Designing a nanobody against the small subunit of acetolactate synthase

This site on the acetolactate synthase small subunit posed a problem of mixed chemistry. Its helices placed greasy and aromatic side chains beside acids, amides and a lysine, so a binder had to cover the former without stranding the latter away from water.

Target sequence: MPGPAPDERMRPKGRRNTQGIRVDPEAEVTHEPRQAVLSALVKHRPGVLSEVSALFSRRQFNIESLTVGPTVDDDTARMTILIEEPEPGIDQAKKQLRKLVPVISVRELEGEAVRRELALVKVSGEKPDDVNAVADMYNGQAVDASTDSVTVEITGSKQKIDAAIEAFKQFDVQEIVRTGAAALERGPKTLEKDV

Starting nanobody: EVQLVESGGGLVQPGGSLRLSCAASGRTNSIPVVGWFRQAPGQEREFVALIIWPDDSTDYSDSAKGRFTISRDNAKNTVYLQMNSLKPEDTGVYFCAALFMSDKFRLYWGQGTQVTVSS

Folding the sequences together gives this model.
């Protein structure tokens, strides 16, 4: 049985400032949920993903995707986490991730980050020309074809991939695989410190 | 049932600008995506840009990024391609295409509009 969605959780109302600054309830900022990309550099060892997943489950953060892959350093891995939460929830997610022993650093990537997701969509091969036409419209391509199926690769934003998948549903979708986001900050700044 | 008519092509010097229009008529209420494609003589048709209904998400080919902008005008049922900083390599016939998705899949193409960038 799934737990409550993040938007069903009780959100804090009002803020107390321990520095003595009065926080007027009528002037409090309303925090609408937003998407954020969190990037974490972690030790490359068994059990790290399990620790991160357990944290997300305990806190009931709305995680839309999580991807993990090696870095240029054999001892570290990069986690890319697409989260949808109000601003305090995003802040809390960063803080809680930083407390995990194998987590080296955590940063929220700015909205201008380079982001890509890949999807593979396997559909019935009954109408392969039509499948190819839809793939072309979304700037995708067929990457496999057999007697009974065609597999199409689509890359890009989540919105583009969602729209393409909706279009492919008319062809008897057999299976879909999505990677989740890969993301890097633009420019020369990296998550790792110089060695 | 859906007709697409391109306009706005022409002859332009390198560095110039053109705005292409793709006017849709007929039953247009089930079109989730419109794209622009181009074809130079002796070459295959290539993707240029797309715009996705309803949130106006866009995507561009590498050659179009930073120079071309796709947009739409809901009141006129028209999709535009603003082309800036045109190069001779942009020469070709530009087609718009629309995917119609209701009770049956249909892909509609316009007749194309010629763009010539001459130096």
């Amino acid at each position: 049985m799934p737990g409550p969605a993040p938007d069903e959780r009780m959100r804090p109302k009002g803020r107390r400032n321990t520095q003595g600054i009065r926080v007027d309830p009528e002037a409090e900022v309303t925090h609408e949920p937003r998407q954020a990309v969190l990037s974490a550099l972690v030790k490359h060892r068994p059990g790290v993903l399990s620790e991160v997943s357990a944290l997300f489950s305990r806190r009931q953060f709305n995680i839309e995707s999580l991807t993990v892959g090696p870095t240029v350093d054999d001892d570290t891995a990069r986690m890319t986490i697409l989260i949808e939460e109000p601003e305090p929830g995003i802040d809390q997610a960063k803080k809680q991730l930083r407390k995990l022993v194998p987590v080296i650093s955590v940063r929220e990537l700015e909205g201008e980050a380079v982001r890509r997701e890949l999807a593979l969509v396997k559909v019935s091969g009954e109408k392969p020309d039509d499948v190819n036409a839809v793939a072309d419209m979304y700037n995708g391509q067929a990457v496999d074809a057999s007697t009974d199926s065609v597999t199409v690769e689509i890359t890009g934003s989540k919105q583009k991939i969602d729209a393409a998948i909706e279009a492919f549903k008319q062809f008897d979708v057999q299976e879909i695989v999505r990677t989740g986001a890969a993301a890097l900050e633009r420019g020369p700044k990296t998550l790792e410190k110089d060695v | 049932e859906v007709q697409l008519v391109e306009s706005g092509g022409g002859l332009v010097q390198p560095g110039g600008s053109l705005r292409l229009s793709c006017a849709a008529s007929g039953r247009t209420n089930s079109i989730p995506v419109v794209g622009w494609f181009r074809q130079a003589p002796g070459q295959e048709r290539e993707f240029v840009a797309l715009i996705i209904w309803p949130d106006d998400s866009t995507d561009y080919s590498d050659s179009a990024k930073g120079r071309f902008t796709i947009s739409r005008d809901n009141a006129k049922n028209t999709v535009y391609l603003q082309m800036n900083s045109l190069k001779p390599e942009d020469t070709g016939v530009y087609f718009c295409a629309a995917l119609f998705m209701s009770d049956k899949f249909r892909l509609y193409w316009g007749q194309g509009t010629q763009v010539t960038v001459s130096s």

All structures and outcomes here were computed predictions, untested at the bench. Residues are numbered sequentially along each chain, without an antibody numbering scheme. Every change was in the nanobody, and each candidate was compared with the parent, the best design up to that point.

1. Val34His and Leu99Asn altered a CDR1 valine that grazed the target's Met137 and a CDR3 leucine that rested against it. The candidate ranked far worse. No reliable complex emerged, perhaps because polar groups were poor partners for the greasy methionine.

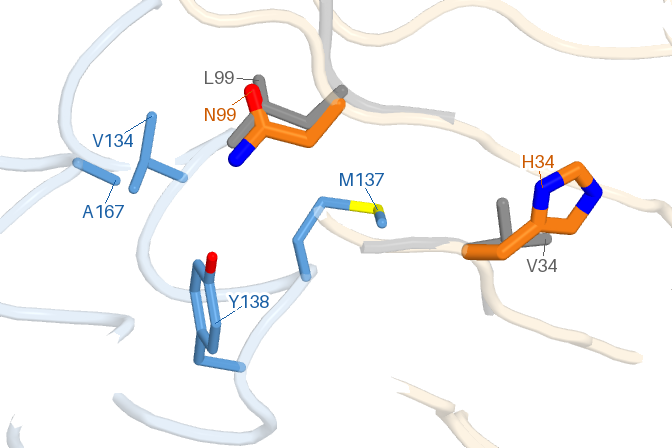
Leu99Asn and Val34His overlaid on the parent's pose near target Val134, Met137 and Tyr138, with old side chains gray, new ones orange and target residues blue. In every panel, a dashed line is a polar contact in that particular model; only those that persist from model to model count as bonds in the text.

2. In CDR2, Ile52Ser replaced a residue touching the target's Tyr138, Lys160 and Ala163, and Asp59Gly replaced the salt-bridge partner of Lys160. The pair was predicted to impair binding severely. The nanobody's placement became uncertain, plausibly from losing both nonpolar bulk and a charge pair.

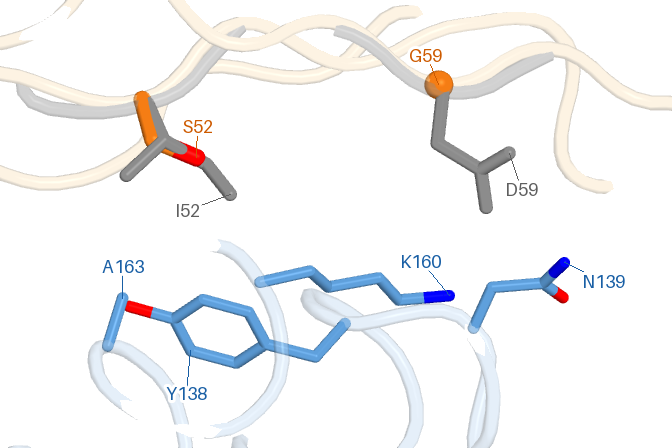
Ile52Ser and Asp59Gly on the parent's pose, near target Tyr138, Lys160 and Ala163.

3. Asp59Asn neutralized the acid facing the target's Lys160, while Leu99Gln put an amide where leucine met the target's Met137. The result was far inferior by the score, with no dependable pose. Amides offer neither a full charge nor a greasy surface, so either change could have been responsible.

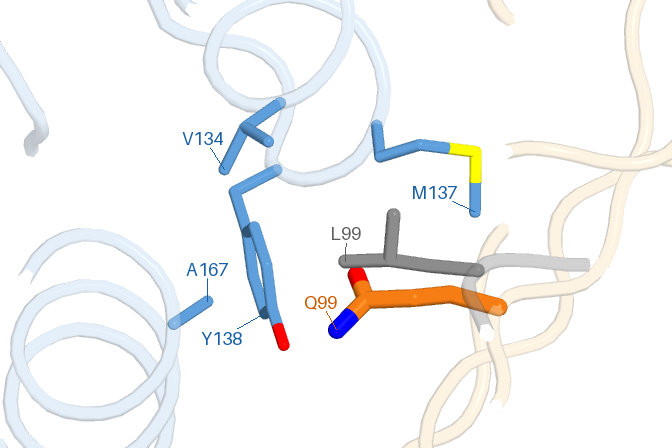
Leu99Gln on the parent's pose, near target Val134, Met137 and Tyr138.

4. Leu50Met changed a CDR2 residue lying against the target's Tyr138, and Leu99Asn again replaced the leucine beside its Met137. The modelled interface deteriorated sharply, leaving no trustworthy arrangement. Suspicion fell on polarity at position 99, though the more flexible Met50 could not be cleared.

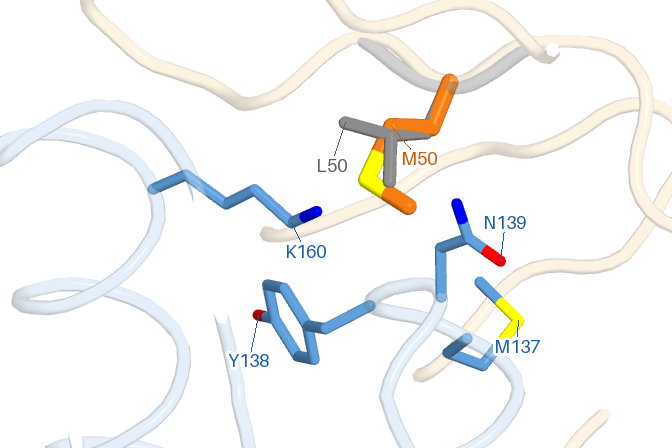
Leu50Met on the parent's pose, near target Met137, Tyr138 and Lys160.

5. Ser57Glu lengthened a CDR2 residue that brushed the target's Gln159, and Met101Asn shortened a CDR3 residue touching its Ala167. This was predicted to improve binding, and the candidate became the parent. Glu57 hydrogen-bonded to the target's Ser157 and lay against Gln159, while Asn101 kept the Ala167 contact. The nanobody's Phe105 also gained a backbone hydrogen bond to the target's Gln170. The added polar contacts may explain the gain, but neither change was tested alone.

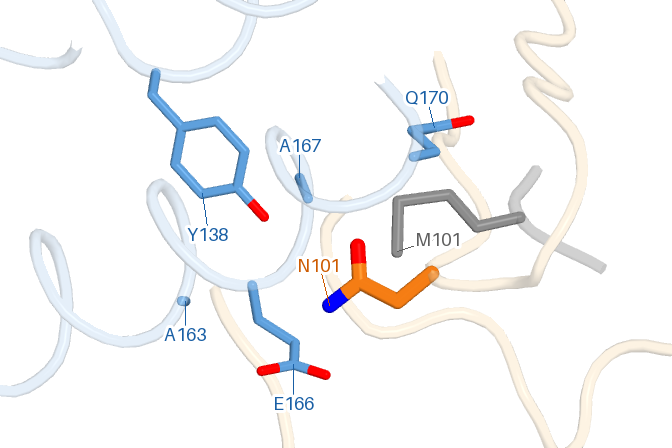
Met101Asn with target Ala163, Glu166, Ala167 and Gln170.

6. Val33Trp enlarged a CDR1 residue nestled against the target's Met137 and Tyr138, and Asp103Tyr changed a CDR3 residue with no lasting contact. Together they were predicted to be highly damaging. No convincing pose remained, possibly because tryptophan overfilled the space valine had occupied.

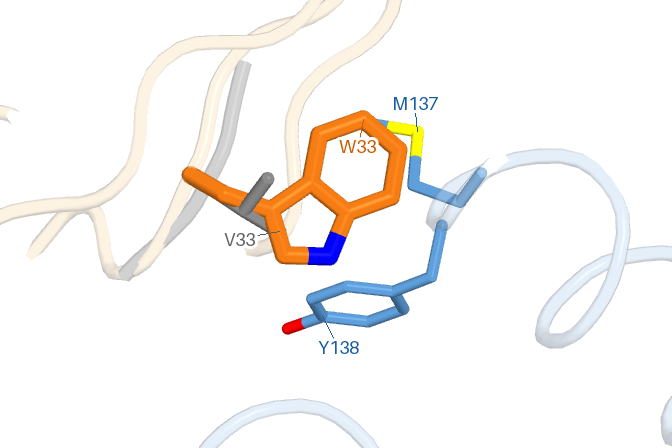
Val33Trp on the parent's pose, beside target Met137 and Tyr138.

7. Gly35Pro in CDR1 and Lys104Pro in CDR3 replaced residues that only skimmed the target's Met137 and Gln170, respectively. The candidate ranked worse. Pro35 pressed against Met137, but Pro104 made no steady contact. The nanobody's Phe37 lost the target's Asp136 and Met137, and Phe105 lost its hydrogen bond, suggesting that the rigid prolines had displaced their neighbours.

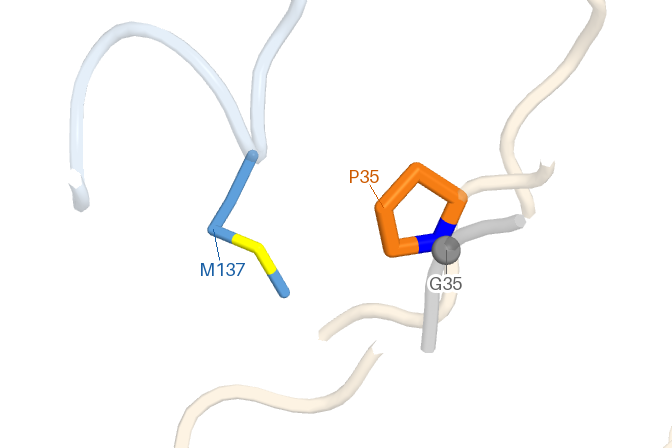
Gly35Pro beside target Met137.

8. Gly35Asn and Ser102Asn introduced amides at positions lightly touching the target's Met137 and Gln170, respectively. By the score, this candidate was inferior. Asn35 contacted Met137 and hydrogen-bonded to the target's Asp136 backbone, while Asn102 had no stable partner. The nanobody's Phe105 shifted from the target's Asp130 and Val134 to Glu166 and Ala167, losing its bond to Gln170. That shift probably cost more than the new hydrogen bond supplied.

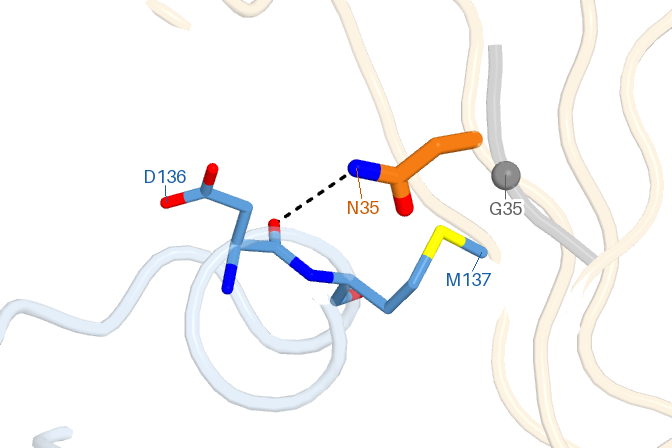
Gly35Asn with target Asp136 and Met137.

9. Ala98Pro and Phe100Val changed CDR3 residues in marginal contact with the target's Met137 and Gln170, respectively. The modelled interface deteriorated badly, and the pose became unreliable. Such faint contacts did not explain this, although both residues may have shaped the loop around Leu99.

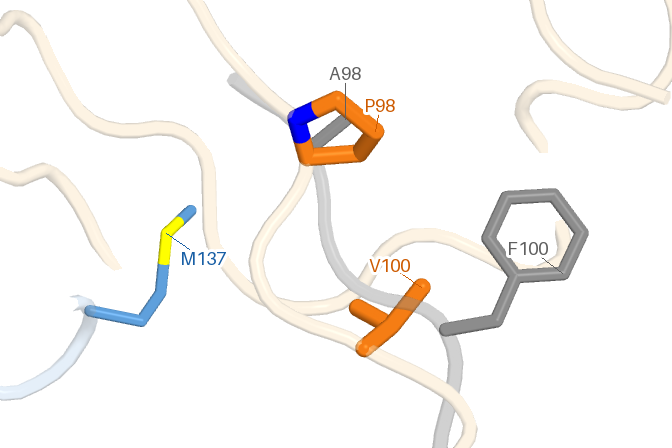
Phe100Val and Ala98Pro on the parent's pose, near target Met137.

10. Val33Phe placed a ring where valine met the target's Met137 and Tyr138, and Glu57Gly removed the side chain that reached its Ser157 and Gln159. The pair ranked much worse and gave no credible complex. Crowding at position 33 would fit the tryptophan result too, but deleting Glu57 may also have mattered.

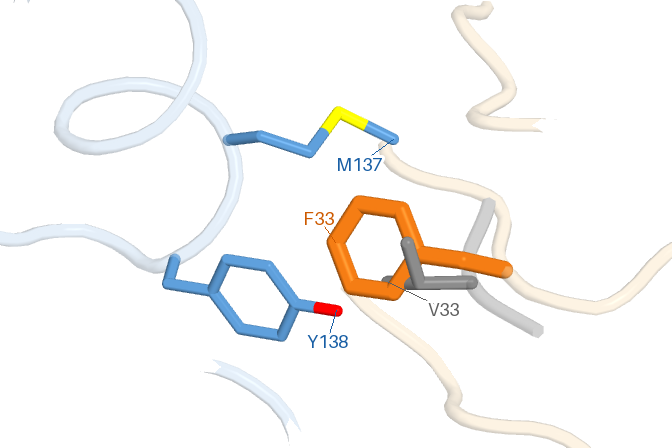
Val33Phe on the parent's pose, beside target Met137 and Tyr138.

11. Ala98Asn replaced a slight contact with the target's Met137, while Leu99Val shortened a side chain that in this parent touched both Val134 and Met137. Binding was predicted to be greatly impaired, with no settled pose. Valine may have lacked the reach, or Asn98 may have disturbed the loop.

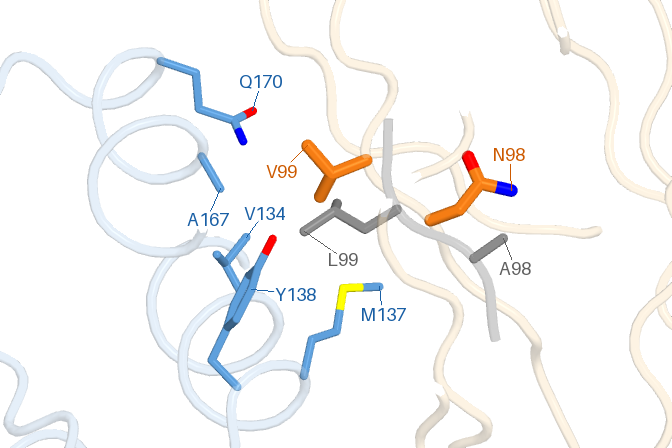
Leu99Val and Ala98Asn near target Val134, Met137 and Tyr138.

12. Glu57Asp shortened the acid contacting the target's Ser157 and Gln159, and Ser102Gly removed a side chain at the fringe of its Gln170. The changes were predicted to be tolerated, ranking about level, and the parent was kept. Asp57 preserved both the hydrogen bond and the Gln159 contact, while Gly102 held no steady contact. Either acid apparently had enough reach.

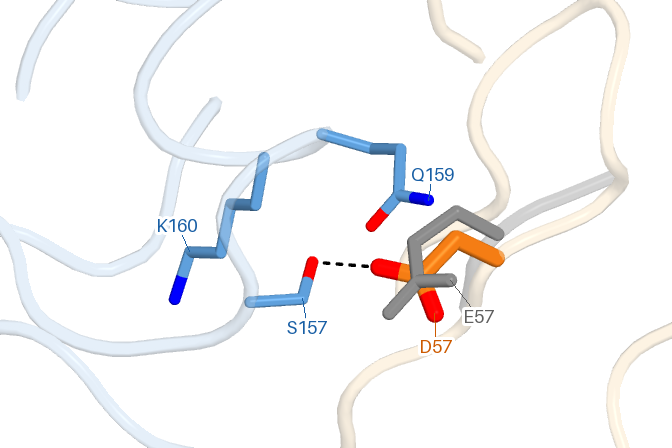
Glu57Asp with target Ser157, Gln159 and Lys160.

13. Glu57Asp, at the contact with the target's Ser157 and Gln159, was paired with Phe105Ile. That CDR3 ring had touched the target's Asp130, Val134, Gln170 and Phe171. The candidate ranked far worse. Asp57 kept its contacts, but Ile105 lost Asp130 and the backbone hydrogen bond to Gln170. Since Asp57 had just appeared harmless, losing the broad ring was the likelier cause.

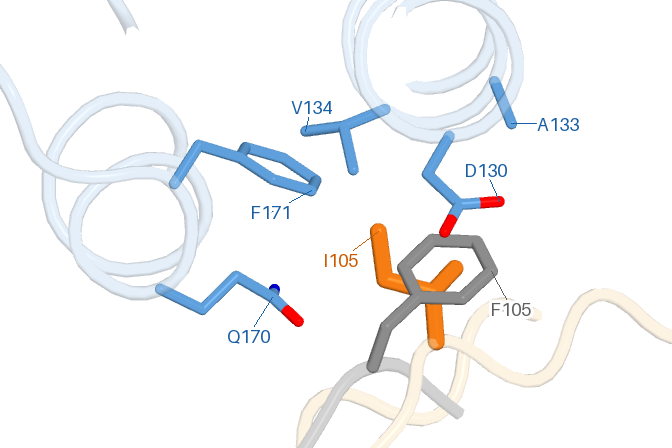
Phe105Ile among target Asp130, Val134, Gln170 and Phe171.

14. Asp59Asn removed the charge paired with the target's Lys160, and Phe105Glu put an acid in place of the ring between its Asp130, Val134, Gln170 and Phe171. The prediction was of severe damage to binding. No pose could be trusted; besides the missing salt bridge, a carboxylate near Val134 and the acidic Asp130 was probably unwelcome.

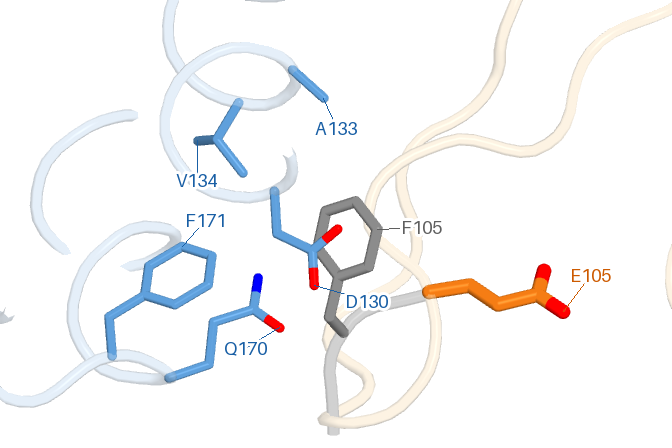
Phe105Glu on the parent's pose, among target Asp130, Val134, Gln170 and Phe171.

15. Leu99Ile moved the branch point of the side chain touching the target's Val134 and Met137, and Asp103Asn neutralized a residue without a regular partner. This proved far inferior by the score. Yet Ile99 kept both contacts, Asn103 still had none, and the nanobody's Leu107 gained the target's Ala133. The contacts left the result unexplained; leucine's exact shape or an effect of Asp103 on the loop may have mattered.

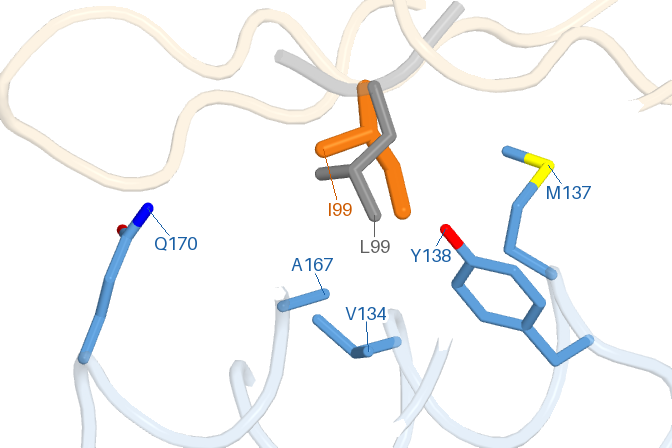
Leu99Ile near target Val134, Met137 and Tyr138.

16. Ile52Leu reshaped the residue touching the target's Tyr138, Lys160 and Ala163, and Ser102Gly trimmed the one skimming its Gln170. The combination was predicted to be advantageous and was carried forward. Leu52 retained only Ala163, Gly102 stayed marginally near Gln170, and the nanobody's Phe105 gained the target's Ala133. Gly102 had earlier been part of a neutral pair, hinting that Leu52 fitted better despite fewer contacts, though it was never isolated.

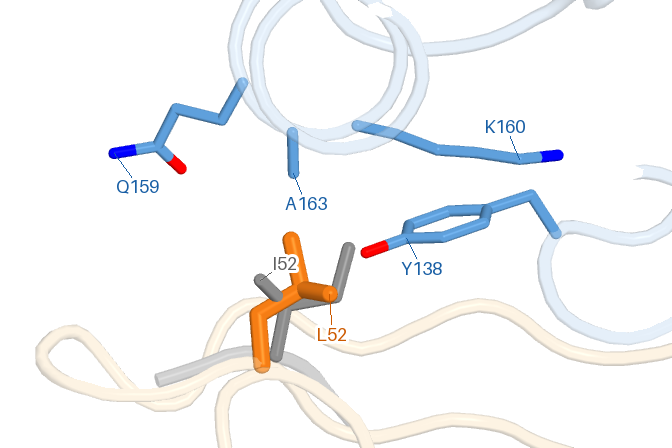
Ile52Leu with target Tyr138, Lys160 and Ala163.

The best design overall was candidate 16, carrying Ile52Leu, Ser57Glu, Met101Asn and Ser102Gly. It ranked far better than the start, and its interface was predicted with confidence.

Final sequence: EVQLVESGGGLVQPGGSLRLSCAASGRTNSIPVVGWFRQAPGQEREFVALILWPDDETDYSDSAKGRFTISRDNAKNTVYLQMNSLKPEDTGVYFCAALFNGDKFRLYWGQGTQVTVSS

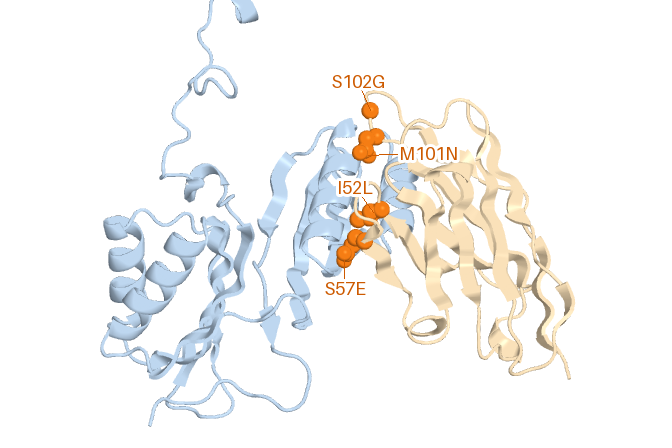
The whole final complex, with the target pale blue, the nanobody pale orange and side chains that differ from the start as orange spheres.

The predictions favored a nonpolar cover over the target's Val134, Met137 and Tyr138, supplied by the nanobody's Val33, Phe37, Leu50, Ala97 and Leu99. Position 33 appeared to need a small side chain and position 99 leucine specifically. Beside them, the preferred design had leucine at 52 against the target's Ala163, and phenylalanine at 105 spanning its Asp130, Ala133, Val134 and Gln170, with a backbone hydrogen bond to the last. At the polar edge, the models favored Asp59 opposite the target's Lys160 and either acid at 57 for its Ser157.

The predictions argued against aromatic rings at 33, side chains added at Gly35, prolines in CDR3, replacing Ala98, Leu99 or Phe105, and removing the charge at 59. Because changes always came in pairs, each of these preferences remained an inference.